User: The target is 6,7-dimethyl-8-ribityllumazine synthase from Bacteroidota.

Target sequence: MSTTDLSHYDPSQVPSGEKKKVTIIVSEWNSDITFALRDGAVKTLREFGVREDDIVVRYVPGSFELLYATAKTLQFGNCDAIIVLGSIIRGETPHFDYISESVMVNLGNLNTHTKQLSGSTYVPIINGVLTTNDKQQALDRAGGKLGNKGVEAAVTALKMLRF

Starting nanobody, numbered sequentially along the chain: EVQLLESGGGEVQPGGSLRLSCAASGFTFSNYEMSWYRQAPGKQREWVSTILVNGNLFYAESVKGRFTISRDNAKNTLYLQMSSLRAEDTAVYYCAALGTTPRRAGSRYYWGQGTLVTVKP

Folding the sequences together gives this model.
Amino acid sequence: MSTTDLSHYDPSQVPSGEKKKVTIIVSEWNSDITFALRDGAVKTLREFGVREDDIVVRYVPGSFELLYATAKTLQFGNCDAIIVLGSIIRGETPHFDYISESVMVNLGNLNTHTKQLSGSTYVPIINGVLTTNDKQQALDRAGGKLGNKGVEAAVTALKMLRF
Amino acid sequence: EVQLLESGGGEVQPGGSLRLSCAASGFTFSNYEMSWYRQAPGKQREWVSTILVNGNLFYAESVKGRFTISRDNAKNTLYLQMSSLRAEDTAVYYCAALGTTPRRAGSRYYWGQGTLVTVKP
């Protein structure tokens, strides 16, 4: 499958989300982008049978705070999967690389320890954080010409719920 | 029955101002994130502004400094004060409500019918 359209997928290969609970954690920073990602993810989950009342949306100020909210959701969230949505855009300084790496590495660490942190079961964490060189590249992937990363994240979440 | 009814649209000259209102009923207004979206002819609906339950305000870059979102929970009404209007602001503006509190689990979207804003050249 080409990565040139994030919203392109074979619907027959996407499992039903019936009776599944999903928490979506959204960074408020770059809300032009992240709210579009959220809208794409919510729409896709509903299309595949996740009830509106079983989708929970939570907000954090920025992408770094996604780590805290994910850990807390693992412990207290009572959900079957977590989708994490954010947008980190390169600035004029090199701190972009450090922030992006920190978020990605630590989401990976959380994702390999979900049973320990939840205390009961594995909860897949779906990474929907965009890391781009400019805002237009992020807009292109938030419903623009390259599709919607939130849609891709929701499809991934549905597939991971059956793993 | 949930209803969102937008009003206040109309024709305006470039640089002009309009105030949009959205009257809400059928749900506990203060528990909902409220947003404005707009759709220009031939384009996809785009997000304009959001006011969260905690009062935090967010704006699309294209409208920052020109538009102000506000809500009056006593009147169950959402507002969008638009100023310095430009031709590219011409669109149908939609009010949207999204429940995000723990007692209202899930993400339930409600949409209004829209109000047309036309900025004449």
């Amino acid at each position: 499958m080409s990565t040139t359209d994030l919203s392109h997928y074979d619907p027959s290969q996407v499992p039903s989300g019936e009776k599944k609970k999903v928490t979506i954690i959204v960074s408020e920073w770059n809300s032009d982008i992240t709210f579009a990602l959220r809208d794409g993810a919510v729409k896709t989950l509903r299309e595949f049978g996740v009830r509106e009342d079983d989708i929970v949306v939570r907000y954090v100020p920025g992408s770094f705070e996604l780590l805290y909210a994910t850990a807390k959701t693992l412990q207290f969230g009572n959900c079957d999967a977590i989708i994490v949505l954010g947008s980190i855009i390169r600035g004029e300084t090199p701190h972009f690389d450090y922030i992006s790496e920190s978020v990605m590495v630590n989401l990976g660490n959380l994702n390999t320890h979900t049973k320990q942190l939840s205390g009961s079961t594995y909860v897949p964490i779906i990474n929907g954080v965009l890391t781009t060189n400019d805002k237009q590249q992020a807009l292109d992937r938030a419903g623009g010409k390259l599709g919607n990363k939130g849609v891709e994240a929701a499809v991934t979440a549905l597939k991971m719920l059956r793993f | 029955e949930v209803q969102l009814l937008e009003s206040g649209g109309g024709e305006v000259q470039p640089g002009g101002s309009l105030r949009l209102s959205c009257a809400a009923s059928g749900f506990t207004f203060s528990n909902y994130e409220m947003s404005w979206y707009r759709q220009a002819p031939g384009k996809q609906r785009e997000w304009v502004s959001t006011i969260l339950v905690n009062g935090n305000l967010f704006y699309a870059e294209s409208v920052k400094g020109r538009f102000t979102i506000s809500r009056d929970n006593a009147k169950n009404t959402l507002y969008l004060q638009m100023s310095s209007l430009r031709a590219e602001d011409t669109a149908v503006y939609y009010c949207a409500a999204l429940g995000t509190t723990p007692r209202r689990a899930g993400s339930r979207y409600y949409w209004g019918q829209g109000t047309l804003v036309t900025v004449k050249p």

Advisor: All structures and binding effects discussed here are computed rather than measured.

User: Is Glu33Asp/Leu98Ile/Arg108Gln in the binder tolerated without loss of affinity?

Advisor: No, predicted affinity is lost. Originally, binder Glu33 forms a salt bridge with target Arg38 and a hydrogen bond to target Tyr59, Leu98 rests against Arg38, and Arg108 pairs with target Asp53. The variant has no reliable pose, but a shorter acid or the missing positive charge could weaken those pairings.

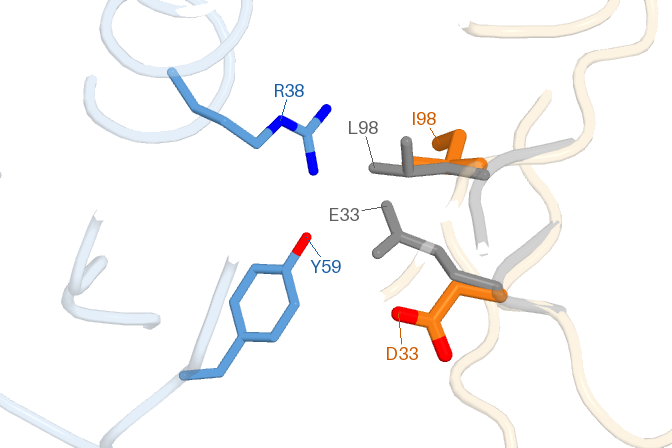
Glu33Asp/Leu98Ile overlaid on the earlier pose near target Arg38 and Tyr59, with old side chains gray, new ones orange and target residues blue. Each close-up shows one of several predicted models, with close polar atoms joined by dashes; the discussion ignores those that don't recur across predictions.

User: Hypothetically, would Phe58His make binding worse or better?

Advisor: Far better, by prediction, and this becomes the running best. In CDR2, phenylalanine lies against target Glu28, Ser31 and Phe35. Histidine keeps that packing and adds hydrogen bonds to Glu28 and Ser31, suggesting that a polar ring suits this partly polar patch. Binder Leu52 and Asn56 also gain contacts with Glu28.

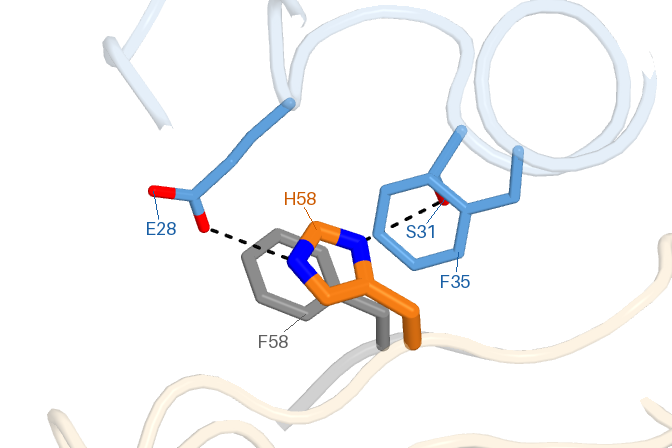
Phe58His with target Glu28, Ser31 and Phe35.

User: Identify the impact of Leu52Lys/Leu98Asp/Gly106His on binding strength.

Advisor: Predicted binding strength decreases sharply. Binder Leu52 sits against target Glu28, Phe35 and Tyr59, while Leu98 and Gly106 only graze the target. No dependable pose emerges. Replacing two hydrophobic side chains with charges may be costly, as may losing glycine's flexibility.

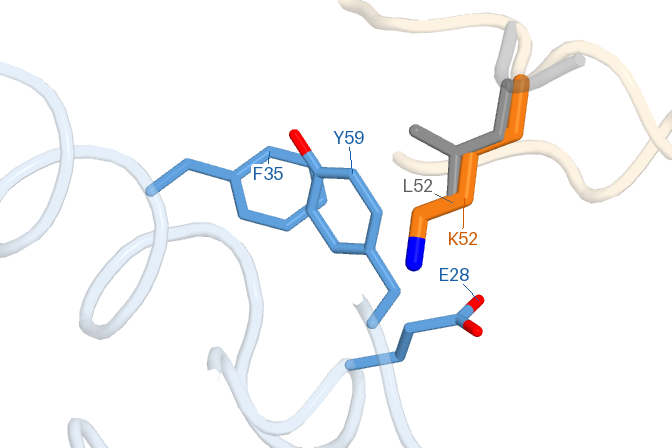
Leu52Lys overlaid on the earlier pose near target Glu28, Phe35 and Tyr59.

User: Is Thr50Leu/Asn56Lys likely to be harmful to binding?

Advisor: Yes, it is predicted to be very harmful. Binder Thr50 touches target Phe35, and Asn56 hydrogen-bonds to target Glu28. Either contact could be disturbed, but the variant cannot be placed confidently, so the cause stays unclear.

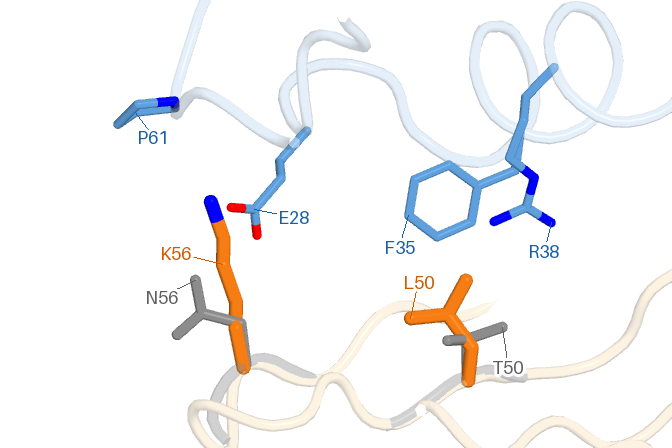
Thr50Leu/Asn56Lys overlaid on the earlier pose near target Glu28, Phe35, Arg38 and Pro61.

User: Gain, loss or no change from Glu33Phe/Tyr109His?

Advisor: A large predicted loss. Phenylalanine cannot reproduce binder Glu33's polar bonds to target Arg38 and Tyr59. Histidine may fall short of target Asp39 and Val42, which Tyr109 reaches. Without a reliable pose, both explanations are inferences.

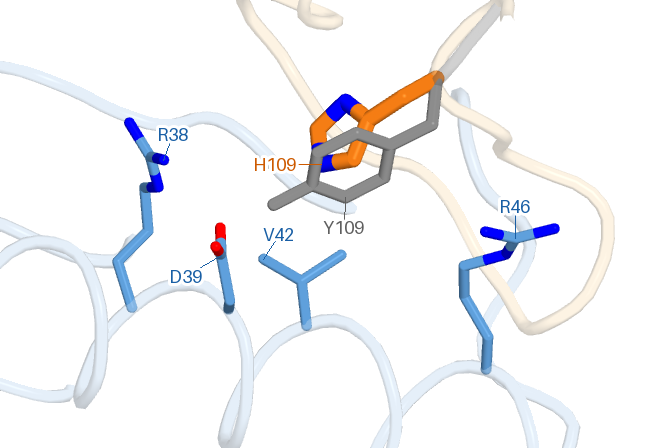
Tyr109His overlaid on the earlier pose near target Asp39 and Val42.

User: Is Tyr109Glu tolerated without loss of affinity?

Advisor: No, computed affinity falls. Glutamate gains a salt bridge with target Arg46 but gives up tyrosine's hydrogen bond to target Asp39 and its packing against Val42. The new charge pair apparently cannot replace an aromatic side chain against this helix.

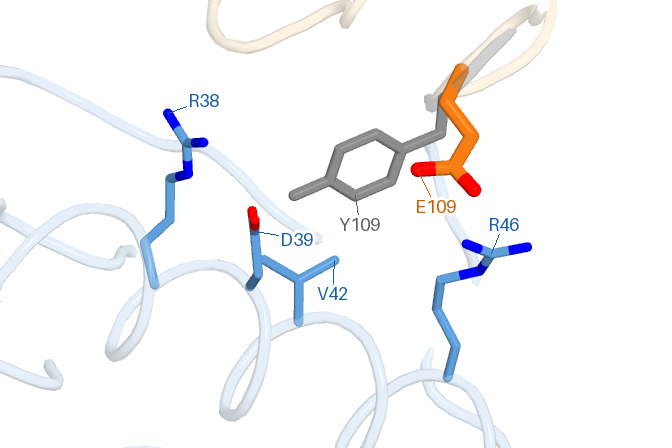
Tyr109Glu with target Asp39, Val42 and Arg46.

User: Would Glu33Phe/Asn54Arg/Asn56Tyr make binding worse or better?

Advisor: Far worse, as modelled. Binder Glu33's salt bridge to target Arg38 is again removed. Of the binder's asparagines, Asn56 hydrogen-bonds to target Glu28 and Asn54 only brushes it. Bulkier replacements might crowd that spot, though no trustworthy pose shows this.

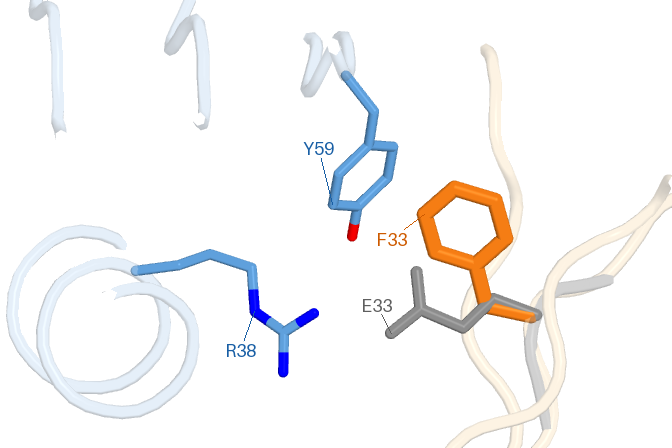
Glu33Phe overlaid on the earlier pose near target Arg38 and Tyr59.

User: What is the impact of His58Asn on binding strength?

Advisor: Predicted strength drops steeply, and the pose becomes uncertain. Binder His58 hydrogen-bonds to target Glu28 and Ser31 while packing against both and Phe35. Asparagine can also form hydrogen bonds, so polarity alone seems insufficient. The ring's reach and flat surface probably matter too.

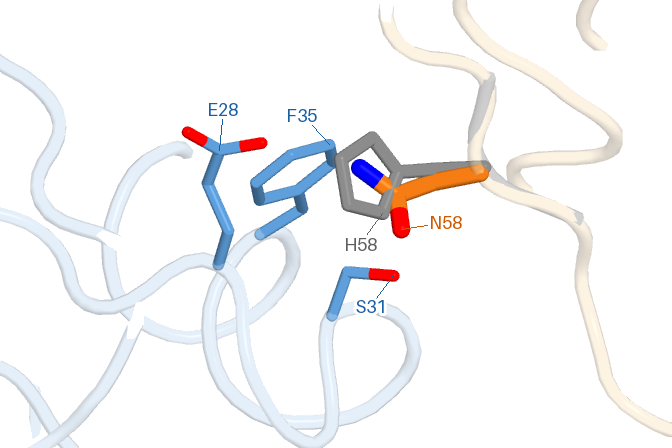
His58Asn overlaid on the earlier pose near target Glu28, Ser31 and Phe35.

User: Is Ala105Gly/Ser107Ile/Tyr109Trp likely to harm binding?

Advisor: No, it is predicted to be beneficial, and all three CDR3 substitutions enter the running best. Ile107 keeps serine's backbone-to-backbone hydrogen bonds with target Glu52 and Ile55 and adds packing against both and Val57. Trp109 loses the hydrogen bond to target Asp39 but lies against Asp39 and Val42. Position 105 remains peripheral. Added nonpolar contact may explain the gain, though this variant isolates no single substitution.

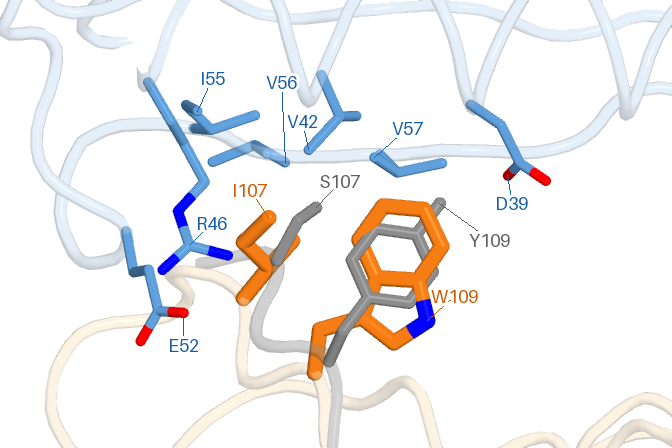
Ser107Ile/Tyr109Trp with target Asp39, Val42, Glu52, Ile55 and Val57.

User: Gain, loss or no change from Trp109Tyr?

Advisor: A predicted loss. Tyrosine recovers the hydrogen bond to target Asp39 and still meets Val42, but no longer packs against Asp39. In this setting, tryptophan's broader ring seems worth more than that bond.

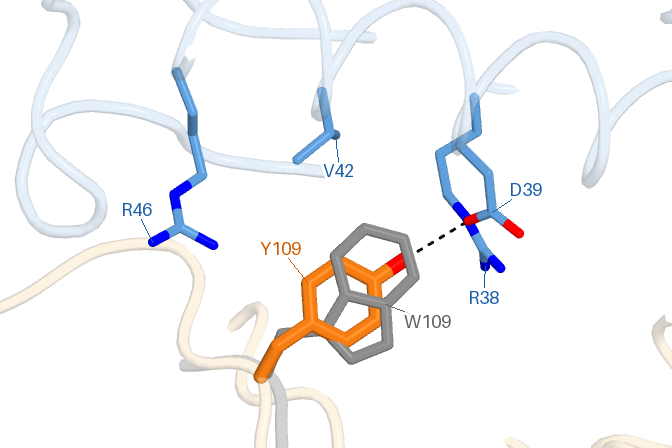
Trp109Tyr with target Arg38, Asp39, Val42 and Arg46.

User: Is Leu52Tyr/Gly106Ala tolerated without loss of affinity?

Advisor: No, expected affinity falls greatly. Binder Leu52 nestles against target Glu28 and Tyr59, while Gly106 skims target Glu52, Asp53 and Ile55. Both replacements add bulk and might fit poorly, but there is no reliable pose to tell.

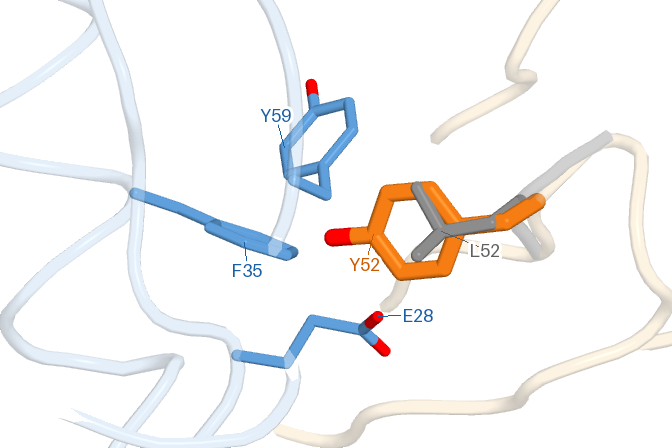
Leu52Tyr overlaid on the earlier pose near target Glu28, Phe35 and Tyr59.

User: Hypothetically, would Leu52Arg/Arg104His make binding worse or better?

Advisor: Far worse, by prediction. Arg52 forms a salt bridge with target Glu28 and contacts Phe35 and Tyr59, but binder Asn56 loses its hydrogen bond to Glu28. His104 gives up arginine's salt bridge to target Asp53 and finds no steady partner. These losses apparently outweigh the new pairing.

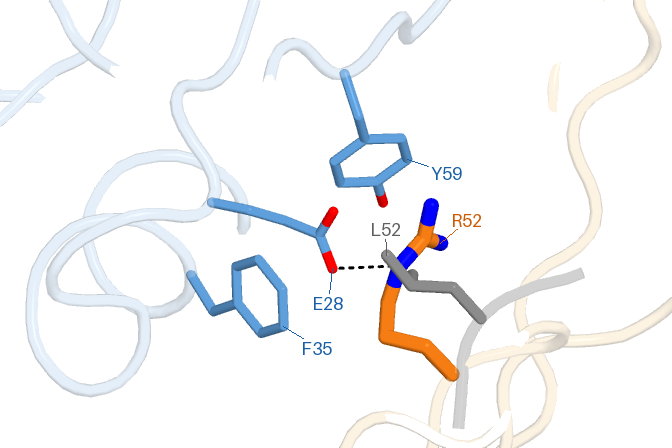
Leu52Arg with target Glu28, Phe35 and Tyr59.

User: Identify the impact of Thr50Ile/Arg104Glu/Ile107Asn on binding strength.

Advisor: Computed strength decreases greatly, with no dependable pose. Glu104 puts an acid where arginine pairs with target Asp53, and Asn107 puts a polar group where isoleucine meets target Ile55 and Val57. Either could hurt, as could altering binder Thr50 beside target Phe35.

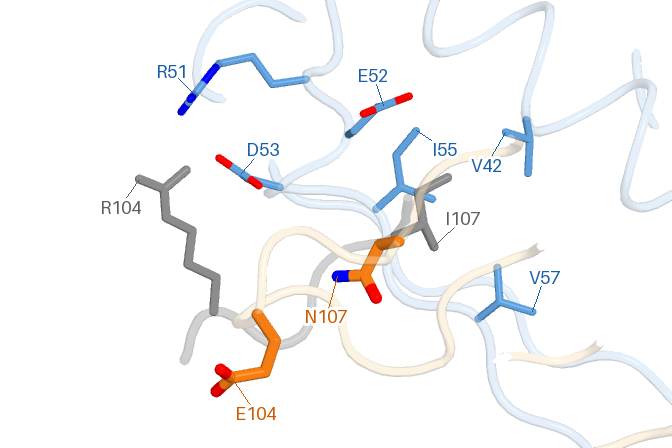
Arg104Glu/Ile107Asn overlaid on the earlier pose near target Glu52, Asp53, Ile55 and Val57.

User: Is Thr50Arg/Trp109Tyr likely to be harmful?

Advisor: No, binding is predicted to improve, and both substitutions join the running best. Arg50 keeps threonine's contact with target Phe35 and adds a salt bridge to Asp39, despite the like charge of target Arg38 nearby. Tyr109 hydrogen-bonds to Asp39 but leaves target Val42. Since Trp109Tyr alone is unfavorable, Arg50 probably drives the gain.

The pose also shifts. Binder His58 gains contact with target Asp32, and binder Thr101 with target Glu52, while the losses include binder Glu33's hydrogen bond to target Tyr59.

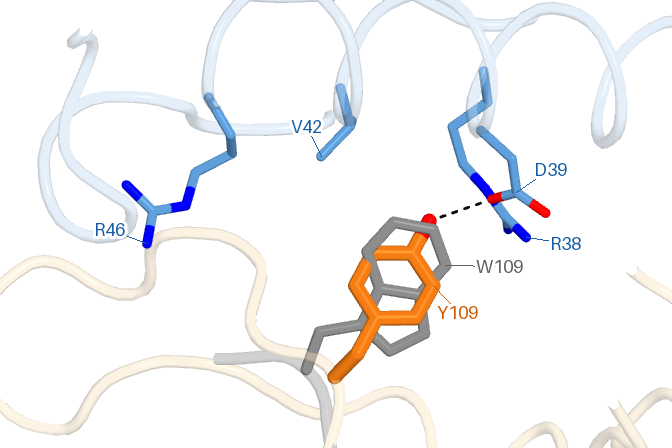
Trp109Tyr with target Arg38, Asp39, Val42 and Arg46.

User: Gain, loss or no change from Glu33Trp/Arg103Thr/Gly105Ile?

Advisor: A large computed loss. The variant removes the charges that pair binder Glu33 with target Arg38 and binder Arg103 with target Asp53, and adds bulk where Gly105 grazes target Val56. Lost salt bridges are a plausible cause, but the pose is unresolved.

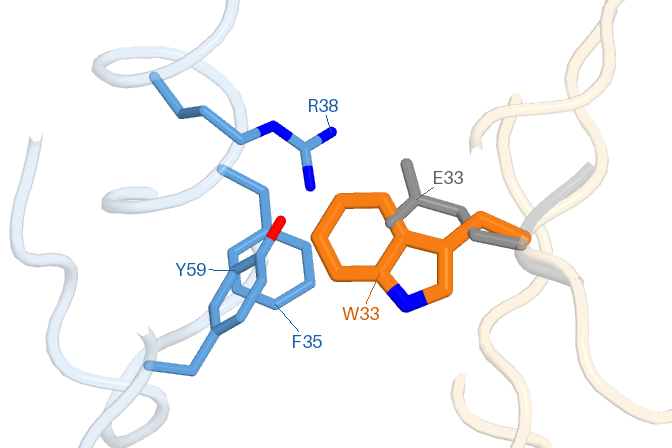
Glu33Trp overlaid on the earlier pose near target Phe35, Arg38 and Tyr59.

User: Is Arg50Thr/Leu98Met/Tyr109Glu tolerated without loss of affinity?

Advisor: No, modelled affinity declines. Binder positions 50 and 109 both release target Asp39, and Met98, like leucine, makes only glancing contact. In a shifted pose, Glu109 makes a backbone hydrogen bond to target Glu52 but brings like charges together. Binder Tyr37 and Glu33 regain hydrogen bonds to target Asp39 and Tyr59 respectively, apparently too little to compensate.

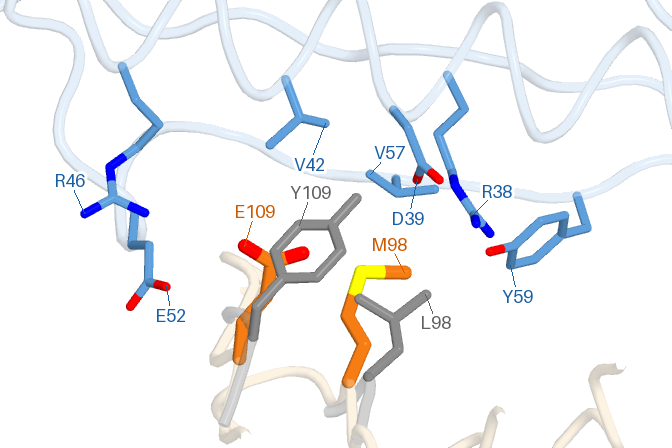
Leu98Met/Tyr109Glu with target Arg38, Asp39, Glu52, Val57 and Tyr59.

User: Would Glu33Phe/Arg50Asn/Arg104His make binding worse or better?

Advisor: Far worse, according to the prediction. Binder Glu33, Arg50 and Arg104 form salt bridges with target Arg38, Asp39 and Asp54 respectively. Removing these together probably explains the result, although no reliable pose supports the details.

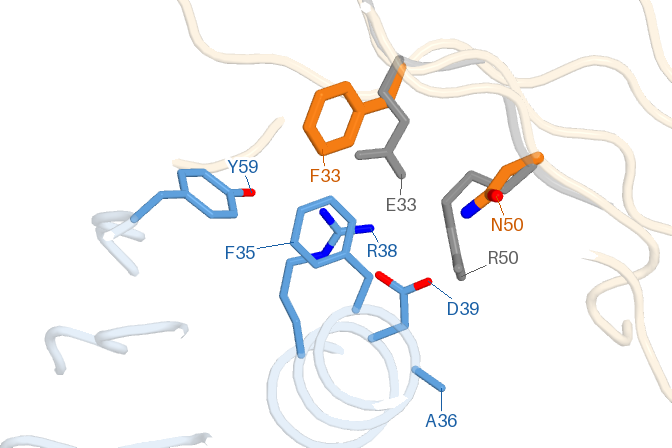
Glu33Phe/Arg50Asn overlaid on the earlier pose near target Phe35, Arg38, Asp39 and Tyr59.

User: Which design is best overall, and what does this target want from a binder?

Advisor: The best carries Thr50Arg/Phe58His/Ala105Gly/Ser107Ile. It is predicted to bind far better than the start, with a confidently modelled interface.

Its sequence: EVQLLESGGGEVQPGGSLRLSCAASGFTFSNYEMSWYRQAPGKQREWVSRILVNGNLHYAESVKGRFTISRDNAKNTLYLQMSSLRAEDTAVYYCAALGTTPRRGGIRYYWGQGTLVTVKP

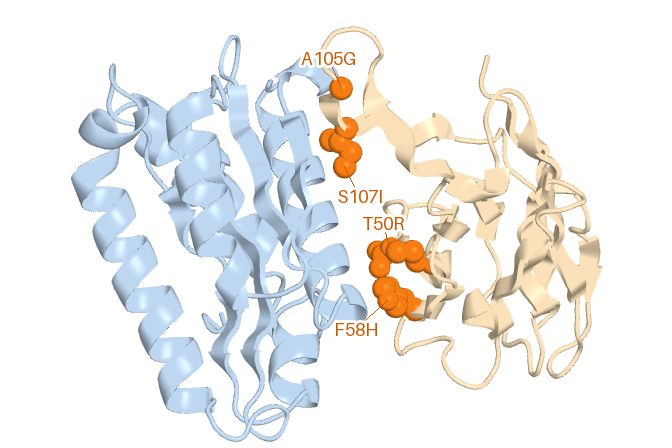
The whole final complex, with the target pale blue, the binder pale orange and side chains that differ from the start as orange spheres.

Along the target's helix, the predictions favor complementary charges: binder Glu33 for target Arg38, and binder Arg50 for target Asp39. They also favor histidine at binder position 58, which both packs and hydrogen-bonds around target Ser31, and an aromatic ring at 109. Tryptophan does better there alongside Thr50, while the best design pairs tyrosine with Arg50.

In CDR3, the favored design sets hydrophobic Ile107 against target Val42, Ile55 and Val57, with its backbone bonded to the target's strand. Binder Arg103, Arg104 and Arg108 meet the target's acidic Asp53, Asp54 and Glu52.

The predictions argue against asparagine at binder position 58 and glutamate at 109. They also disfavor aromatics at 33, charged or larger replacements for Leu52, and removal of the CDR3 arginines, though that evidence comes only from combined substitutions. A new salt bridge is not enough on its own when existing packing and polar bonds are given up.